User: This site on a flavodoxin domain-containing protein from Eubacterium mixes greasy side chains with charged groups and exposed loop backbone. How can an 89-residue minibinder cover the first while satisfying the others?

Target: MRILAIYSSKNGTSQFCVEKIKEQLGDALVLCDLNQDPVDLSGYDGYLIGGSIRMGQYPRKLKKLLKKQRDQIRTKPLVFFVNCGFPENMRDYIKGNIPVELAEHASECYCFGGRLDLAILTGTDRMVATAVTRQSNGSGRPAVALKMDQIEACAQKLKAWVEGEGE

Starting binder: GGFSFLQYPEPRKAYRRLRAAARSGKGDRKELSMQMDKDLQILAAAYLAGMKKDPKQAEKELEELLKHLSPAQRKRFFEMLAEYLFSNA

Predicted structure:
Amino acid sequence: MRILAIYSSKNGTSQFCVEKIKEQLGDALVLCDLNQDPVDLSGYDGYLIGGSIRMGQYPRKLKKLLKKQRDQIRTKPLVFFVNCGFPENMRDYIKGNIPVELAEHASECYCFGGRLDLAILTGTDRMVATAVTRQSNGSGRPAVALKMDQIEACAQKLKAWVEGEGE
Amino acid sequence: GGFSFLQYPEPRKAYRRLRAAARSGKGDRKELSMQMDKDLQILAAAYLAGMKKDPKQAEKELEELLKHLSPAQRKRFFEMLAEYLFSNA
């Protein structure tokens, strides 16, 4: 069984997550960075699809892929993932970004969390970060961290597909 | 100096809808409507563009804008700014 992982993010977070999953799946998982390569859905037995949220939205290329190719995508086992800073918003992210037919078809939609390094922000982004930090009740900043337990759960789900096919 | 992100038609209309919803109490619902979420995205994008052109004016307009948003609208607006920073870092 060969699974295609299609991912998109600008800061490498989604890439890091799918690479961790590939460490467990080996050649059964093929990676496709939607920002660098054209997508070819043919020849795969399942899909892992996800990316980072920016102002409530998946990247535009990812949203277009899901709309235009939903009929082919929904013919195979499917898992979604989301990289985000607000796991409590997952239902809203799914509803706003994933066509209902695909969301209902998918076995799972994992929240992988994310990474944010405030120290590398410069210029107006630092000023925006200051405004955001002050609004977060002034007592602390939201912690944004990868959810390694969710990444592991996703890897185990995919391994069960591959191992189930081998029986 | 004189750049105002709220003088553009699309952000201005979004702000007016959000403000009307806040005054009527609809902005305090458990879930924001899809239209409110879209309007907040328009405002957040406009604020970010304003910060690049005239940061002091954009911050002044943000302070005024926030006075007229509901607590739920303000919370979601700043979440969108954080999501923007998250995607860029």

Reply: The starting binder relies mainly on its fourth helix, with help from the second and third. All structures and outcomes here are computed, not measured, and may be mistaken.

User: What happens with binder glutamate 59 to glutamine and glutamate 79 to asparagine?

Reply: The modelled interface deteriorates. Glu59 only grazes target Met127, while Glu79 rests on target Phe86 and hydrogen-bonds to Asn89, near the like-charged Glu88. Shorter asparagine may not reach these partners, but the variant has no reliable pose, and neither substitution is isolated.

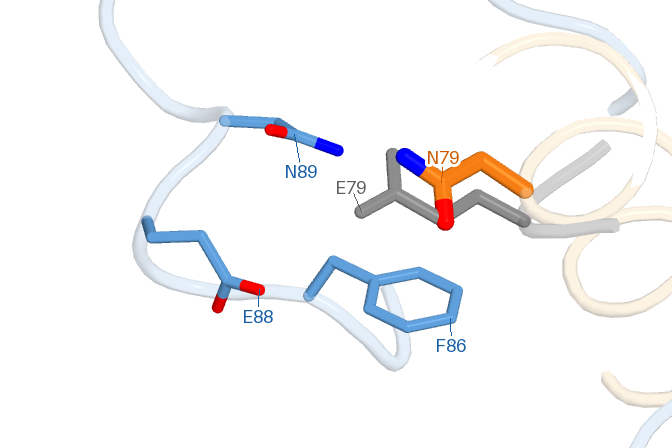
Glutamate 79 to asparagine, with the old side chain gray, the new orange, and target Phe86, Glu88 and Asn89 blue. Dashes in these pictures mark polar contacts in a single prediction; the description keeps to bonds found in a majority of the models.

User: And leucine 81 to lysine?

Reply: This is predicted to be damaging. Leucine lies against target Val128 and Val132; lysine keeps Val132 and hydrogen-bonds to Gln135, but leaves Val128. The polar bond apparently cannot repay the lost hydrophobic packing.

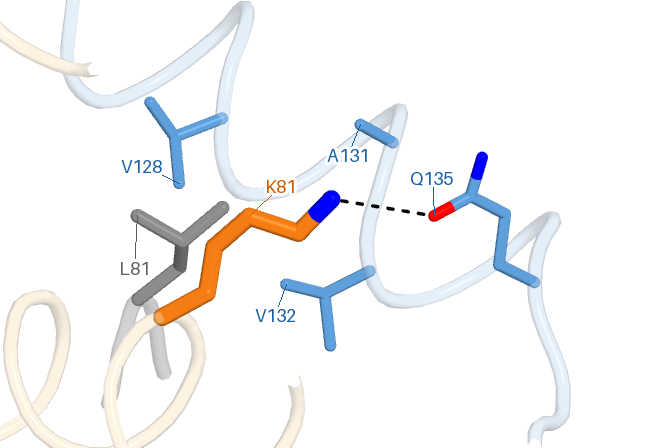
Leucine 81 to lysine beside target Val128, Val132 and Gln135.

User: Alanine 44 to serine with tyrosine 84 to leucine?

Reply: That step brings a large predicted loss. Ala44 hardly meets target Met55, whereas Tyr84 covers target Arg54 and Met55 and hydrogen-bonds to Asp125. Losing the ring and hydroxyl is the likelier cause, though the variant cannot be placed confidently.

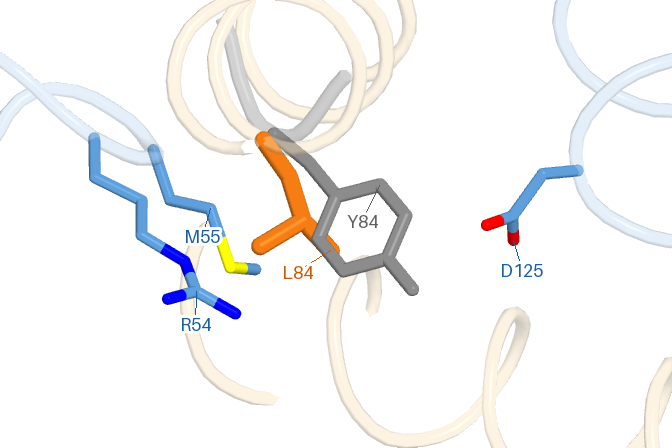
Tyrosine 84 to leucine near target Arg54, Met55 and Asp125.

User: What about glutamate 31 to alanine, glutamate 59 to phenylalanine and glutamate 83 to arginine?

Reply: The modelled interaction gets much weaker, with no dependable pose. Glu31 sits near target Asp92 and Glu59 is peripheral, but Glu83 hydrogen-bonds to target Tyr93 and the backbone of Met55 and Gly56. Arginine cannot accept such bonds, making it the main suspect.

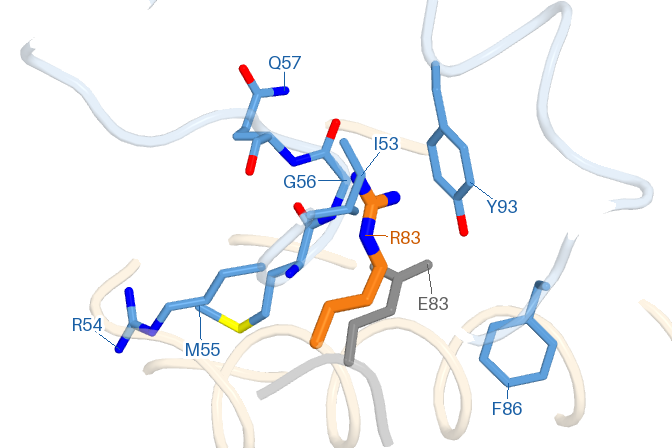
Glutamate 83 to arginine, laid onto the earlier pose, with target Met55, Gly56 and Tyr93.

User: Leucine 48 to tyrosine plus alanine 89 to glycine?

Reply: The pair is expected to reduce affinity. In the second helix, tyrosine trades target Met55 for Thr124 and hydrogen-bonds to Asp125, which binder Tyr84 releases, suggesting competition. Glycine at the binder's tip also gives up alanine's packing against target Leu116.

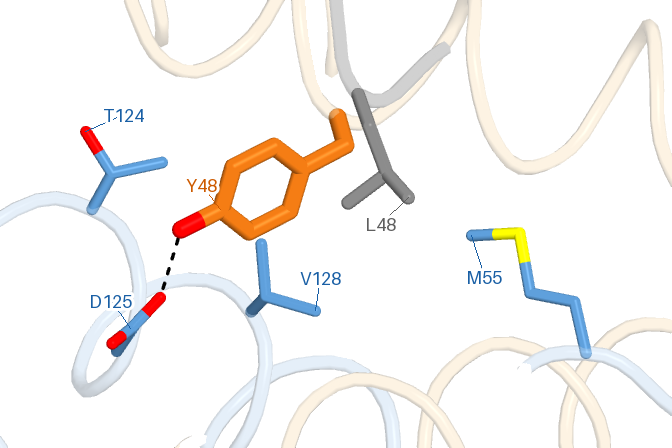
Leucine 48 to tyrosine among target Met55, Thr124, Asp125 and Val128.

User: Glutamine 41 to arginine and alanine 89 to glutamine?

Reply: The modelled interface improves, and this replaces the start as the working design. Arg41, in the second helix, settles against target Met55 and Gln57, which glutamine only brushes. Gln89 keeps target Leu116 and adds Ile120. Longer reach plausibly helps at either position.

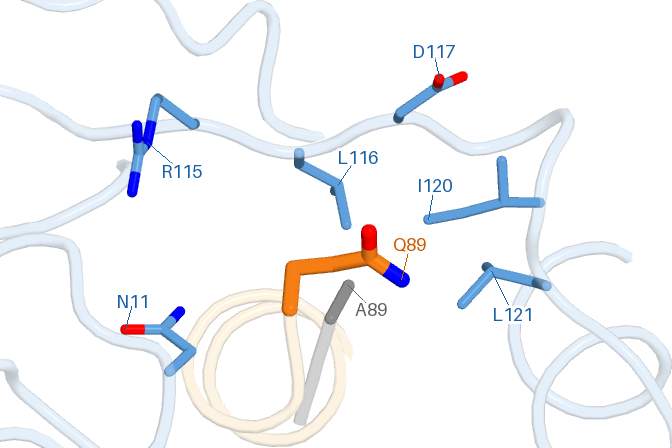
Alanine 89 to glutamine beside target Leu116, Asp117 and Ile120.

User: How about glutamate 59 to leucine, glutamate 79 to histidine and methionine 80 to isoleucine?

Reply: Together they are predicted to be severely damaging. Histidine may disturb Glu79's bond to target Asn89, and branched isoleucine may fit target Met55 less well than flexible Met80. Without a trustworthy pose, both remain guesses.

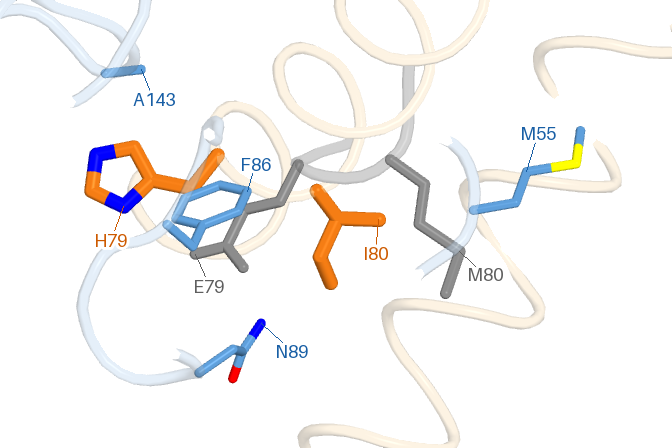
Glutamate 79 to histidine and methionine 80 to isoleucine near target Met55, Phe86 and Asn89.

User: Asparagine 88 to tyrosine?

Reply: It is predicted to be tolerated, but is not kept. A hydrogen bond to target Arg54 gives way to packing against Asp125, apparently an even trade.

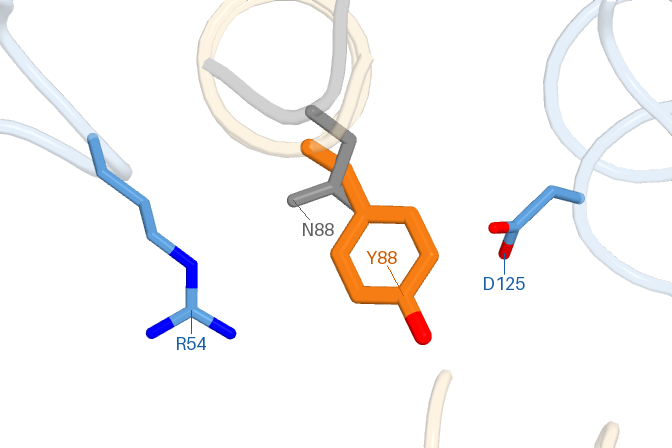
Asparagine 88 to tyrosine with target Arg54 and Asp125.

User: Phenylalanine 78 to tyrosine with phenylalanine 86 to leucine?

Reply: The modelled interaction holds about level, so the working design stands. Either ring at 78 meets target Ala131, Val132 and Gln135. Leu86 retains the backbone bond to target Asn11 and contact with Arg115, gaining Leu116 while leaving neighbours including Cys84, Gly114 and Val144.

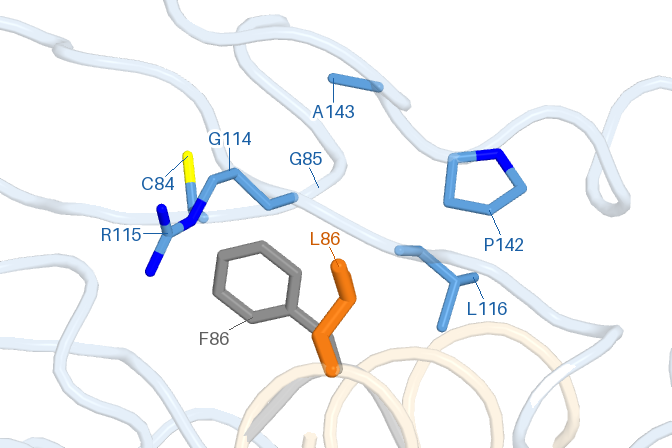
Binder phenylalanine 86 to leucine near target Cys84, Gly114, Arg115 and Leu116.

User: What does methionine 80 to serine do?

Reply: The modelled interface deteriorates sharply. Met80 presses against target Met55, which small, polar serine scarcely reaches, and binder Glu83 loses its packing there too. A new salt bridge from binder Arg76 to target Asp92 does not compensate, suggesting that hydrophobic cover here matters greatly.

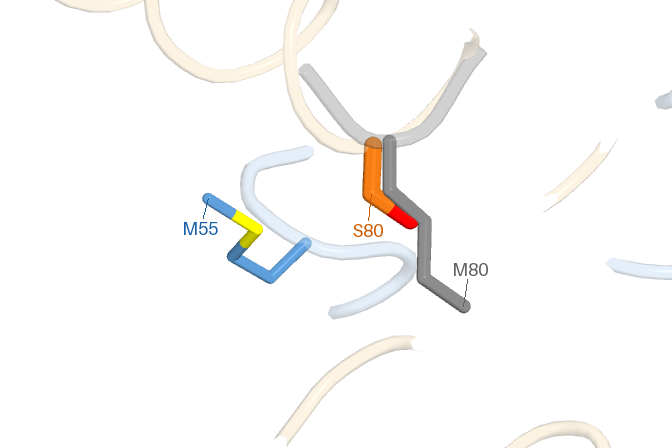
Methionine 80 to serine beside target Met55.

User: Leucine 66 to phenylalanine and arginine 74 to proline?

Reply: This step shows no clear predicted gain or loss and is not carried forward. The original residues, in the third and fourth helices, only skim target Gln135, and their replacements make no lasting contact. Proline can disrupt helices, but no cost is apparent here.

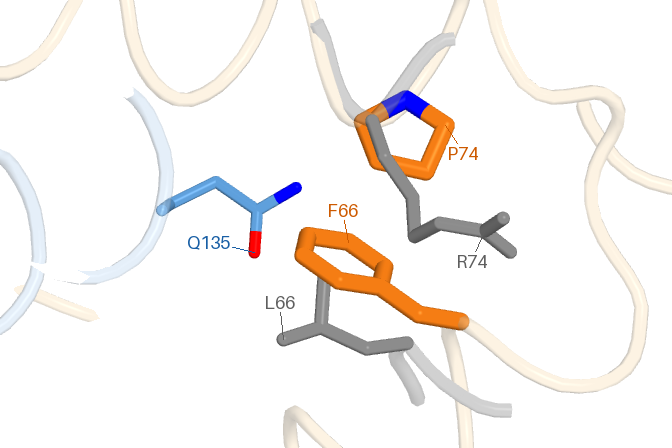
Arginine 74 to proline and leucine 66 to phenylalanine with target Gln135.

User: Leucine 81 to tryptophan and tyrosine 84 to tryptophan?

Reply: The modelled interaction gets weaker. Trp81 shifts from target Val132 toward Thr124 and bonds to Asp125, while Trp84 keeps target Arg54 and Met55 but loses Asp125. Binder Met51 and Pro55 leave target Met127, so the bulky rings may be prying neighbours away.

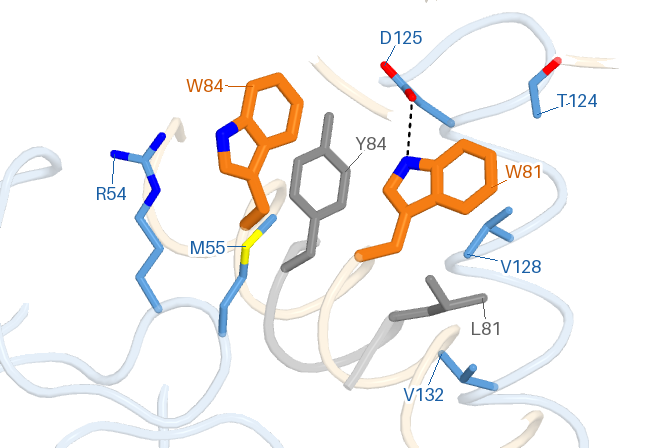
Leucine 81 and tyrosine 84 each to tryptophan, among target Arg54, Met55, Asp125 and Val128.

User: And phenylalanine 86 to methionine?

Reply: It is predicted to be advantageous and joins the working design. Met86 preserves the backbone bond to target Asn11 and packing with Gly114 and Arg115, exchanging the ring's other contacts for Gly85 and Leu116. An unbranched chain may follow these loops better than phenylalanine or leucine.

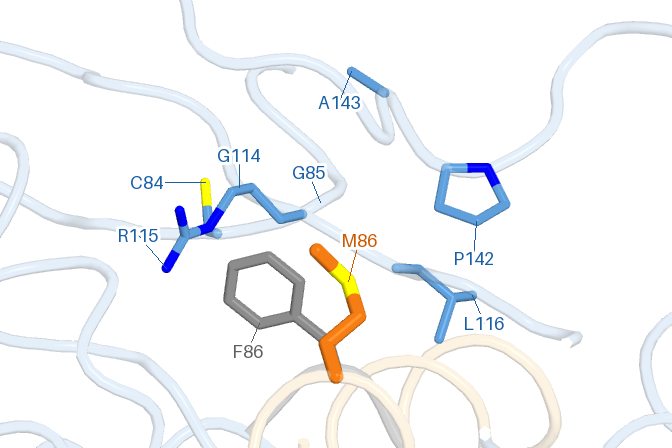
Binder phenylalanine 86 to methionine near target Gly85, Gly114, Arg115 and Leu116.

User: Glutamate 59 to valine?

Reply: Expected affinity is essentially unchanged, and glutamate stays. Only a glancing touch on target Met127 disappears, hinting that the earlier losses involving position 59 stem from the accompanying substitutions.

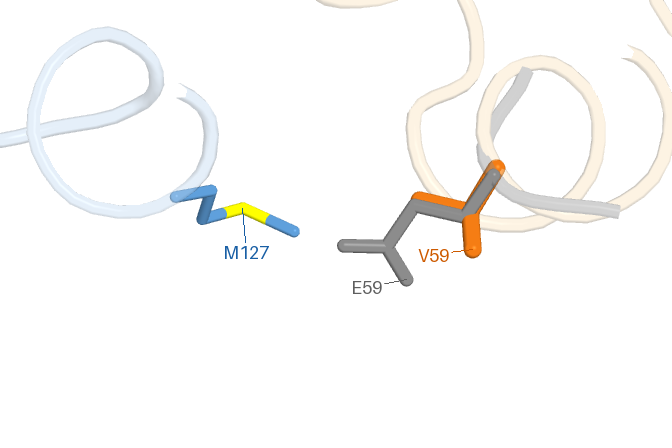
Glutamate 59 to valine with target Met127.

User: Aspartate 37 to leucine, glutamate 79 to glutamine and alanine 82 to isoleucine?

Reply: This is a predicted gain, and all three are kept. Leu37 reaches target Asp92, where aspartate has no stable contact. Gln79 retains target Phe86 and Asn89 and turns a likely repulsion from Glu88 into a hydrogen bond. Ile82 extends alanine's contact with target Phe86 to Val132 and Pro142. Their separate contributions are unknown.

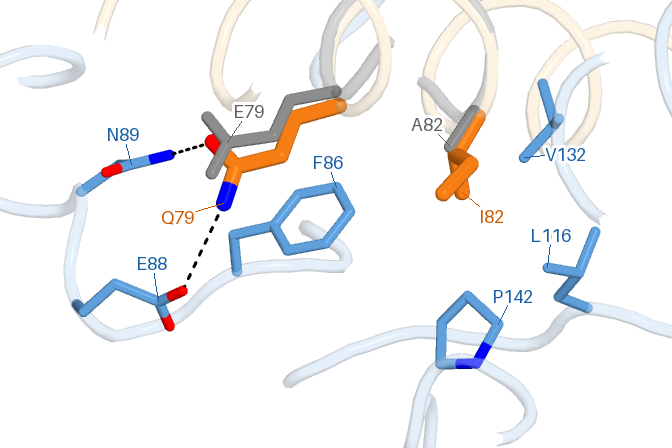
Glutamate 79 to glutamine and alanine 82 to isoleucine among target Phe86, Glu88, Asn89, Val132 and Pro142.

User: Which design is best overall?

Reply: The current working design, whose confidently modelled interface improves greatly on the start. It carries Leu37, Arg41, Gln79, Ile82, Met86 and Gln89.

Its sequence: GGFSFLQYPEPRKAYRRLRAAARSGKGDRKELSMQMLKDLRILAAAYLAGMKKDPKQAEKELEELLKHLSPAQRKRFFQMLIEYLMSNQ

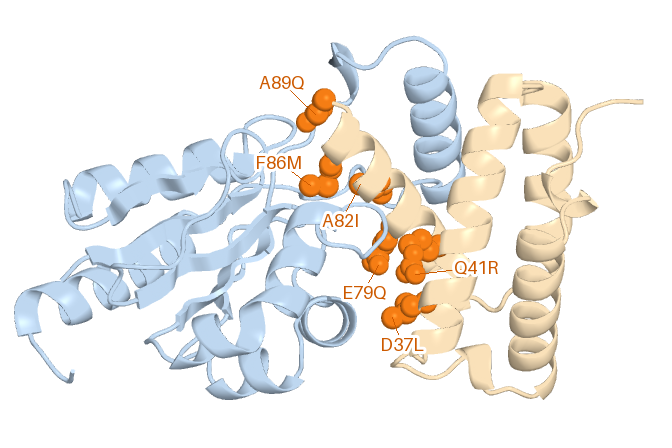
The whole complex, with the target pale blue, the binder pale orange, and side chains differing from the start as orange spheres.

User: So what does this target want from a binder?

Reply: The predictions favor a hydrophobic face on the fourth helix: Met80 against target Met55, Leu81 against target Val128 and Val132, and flexible Met86 in the loops near target Gly114. They also favor keeping polar anchors, with Glu83 bonding to the target's backbone and Tyr93, and Tyr84 to target Asp125, though this evidence comes from combined substitutions. With the same caveat, they favor a long neutral amide at binder position 79, larger aliphatic residues at 37 and 82, and longer reach at 41 and 89.

Binder positions 59, 66, 74, 78 and 88 appear more forgiving. The predictions argue against a small polar residue at 80 or lysine at 81, and probably against reversing the charge at 83, removing the ring at 84, or crowding 48, 81 and 84 with bulkier aromatics.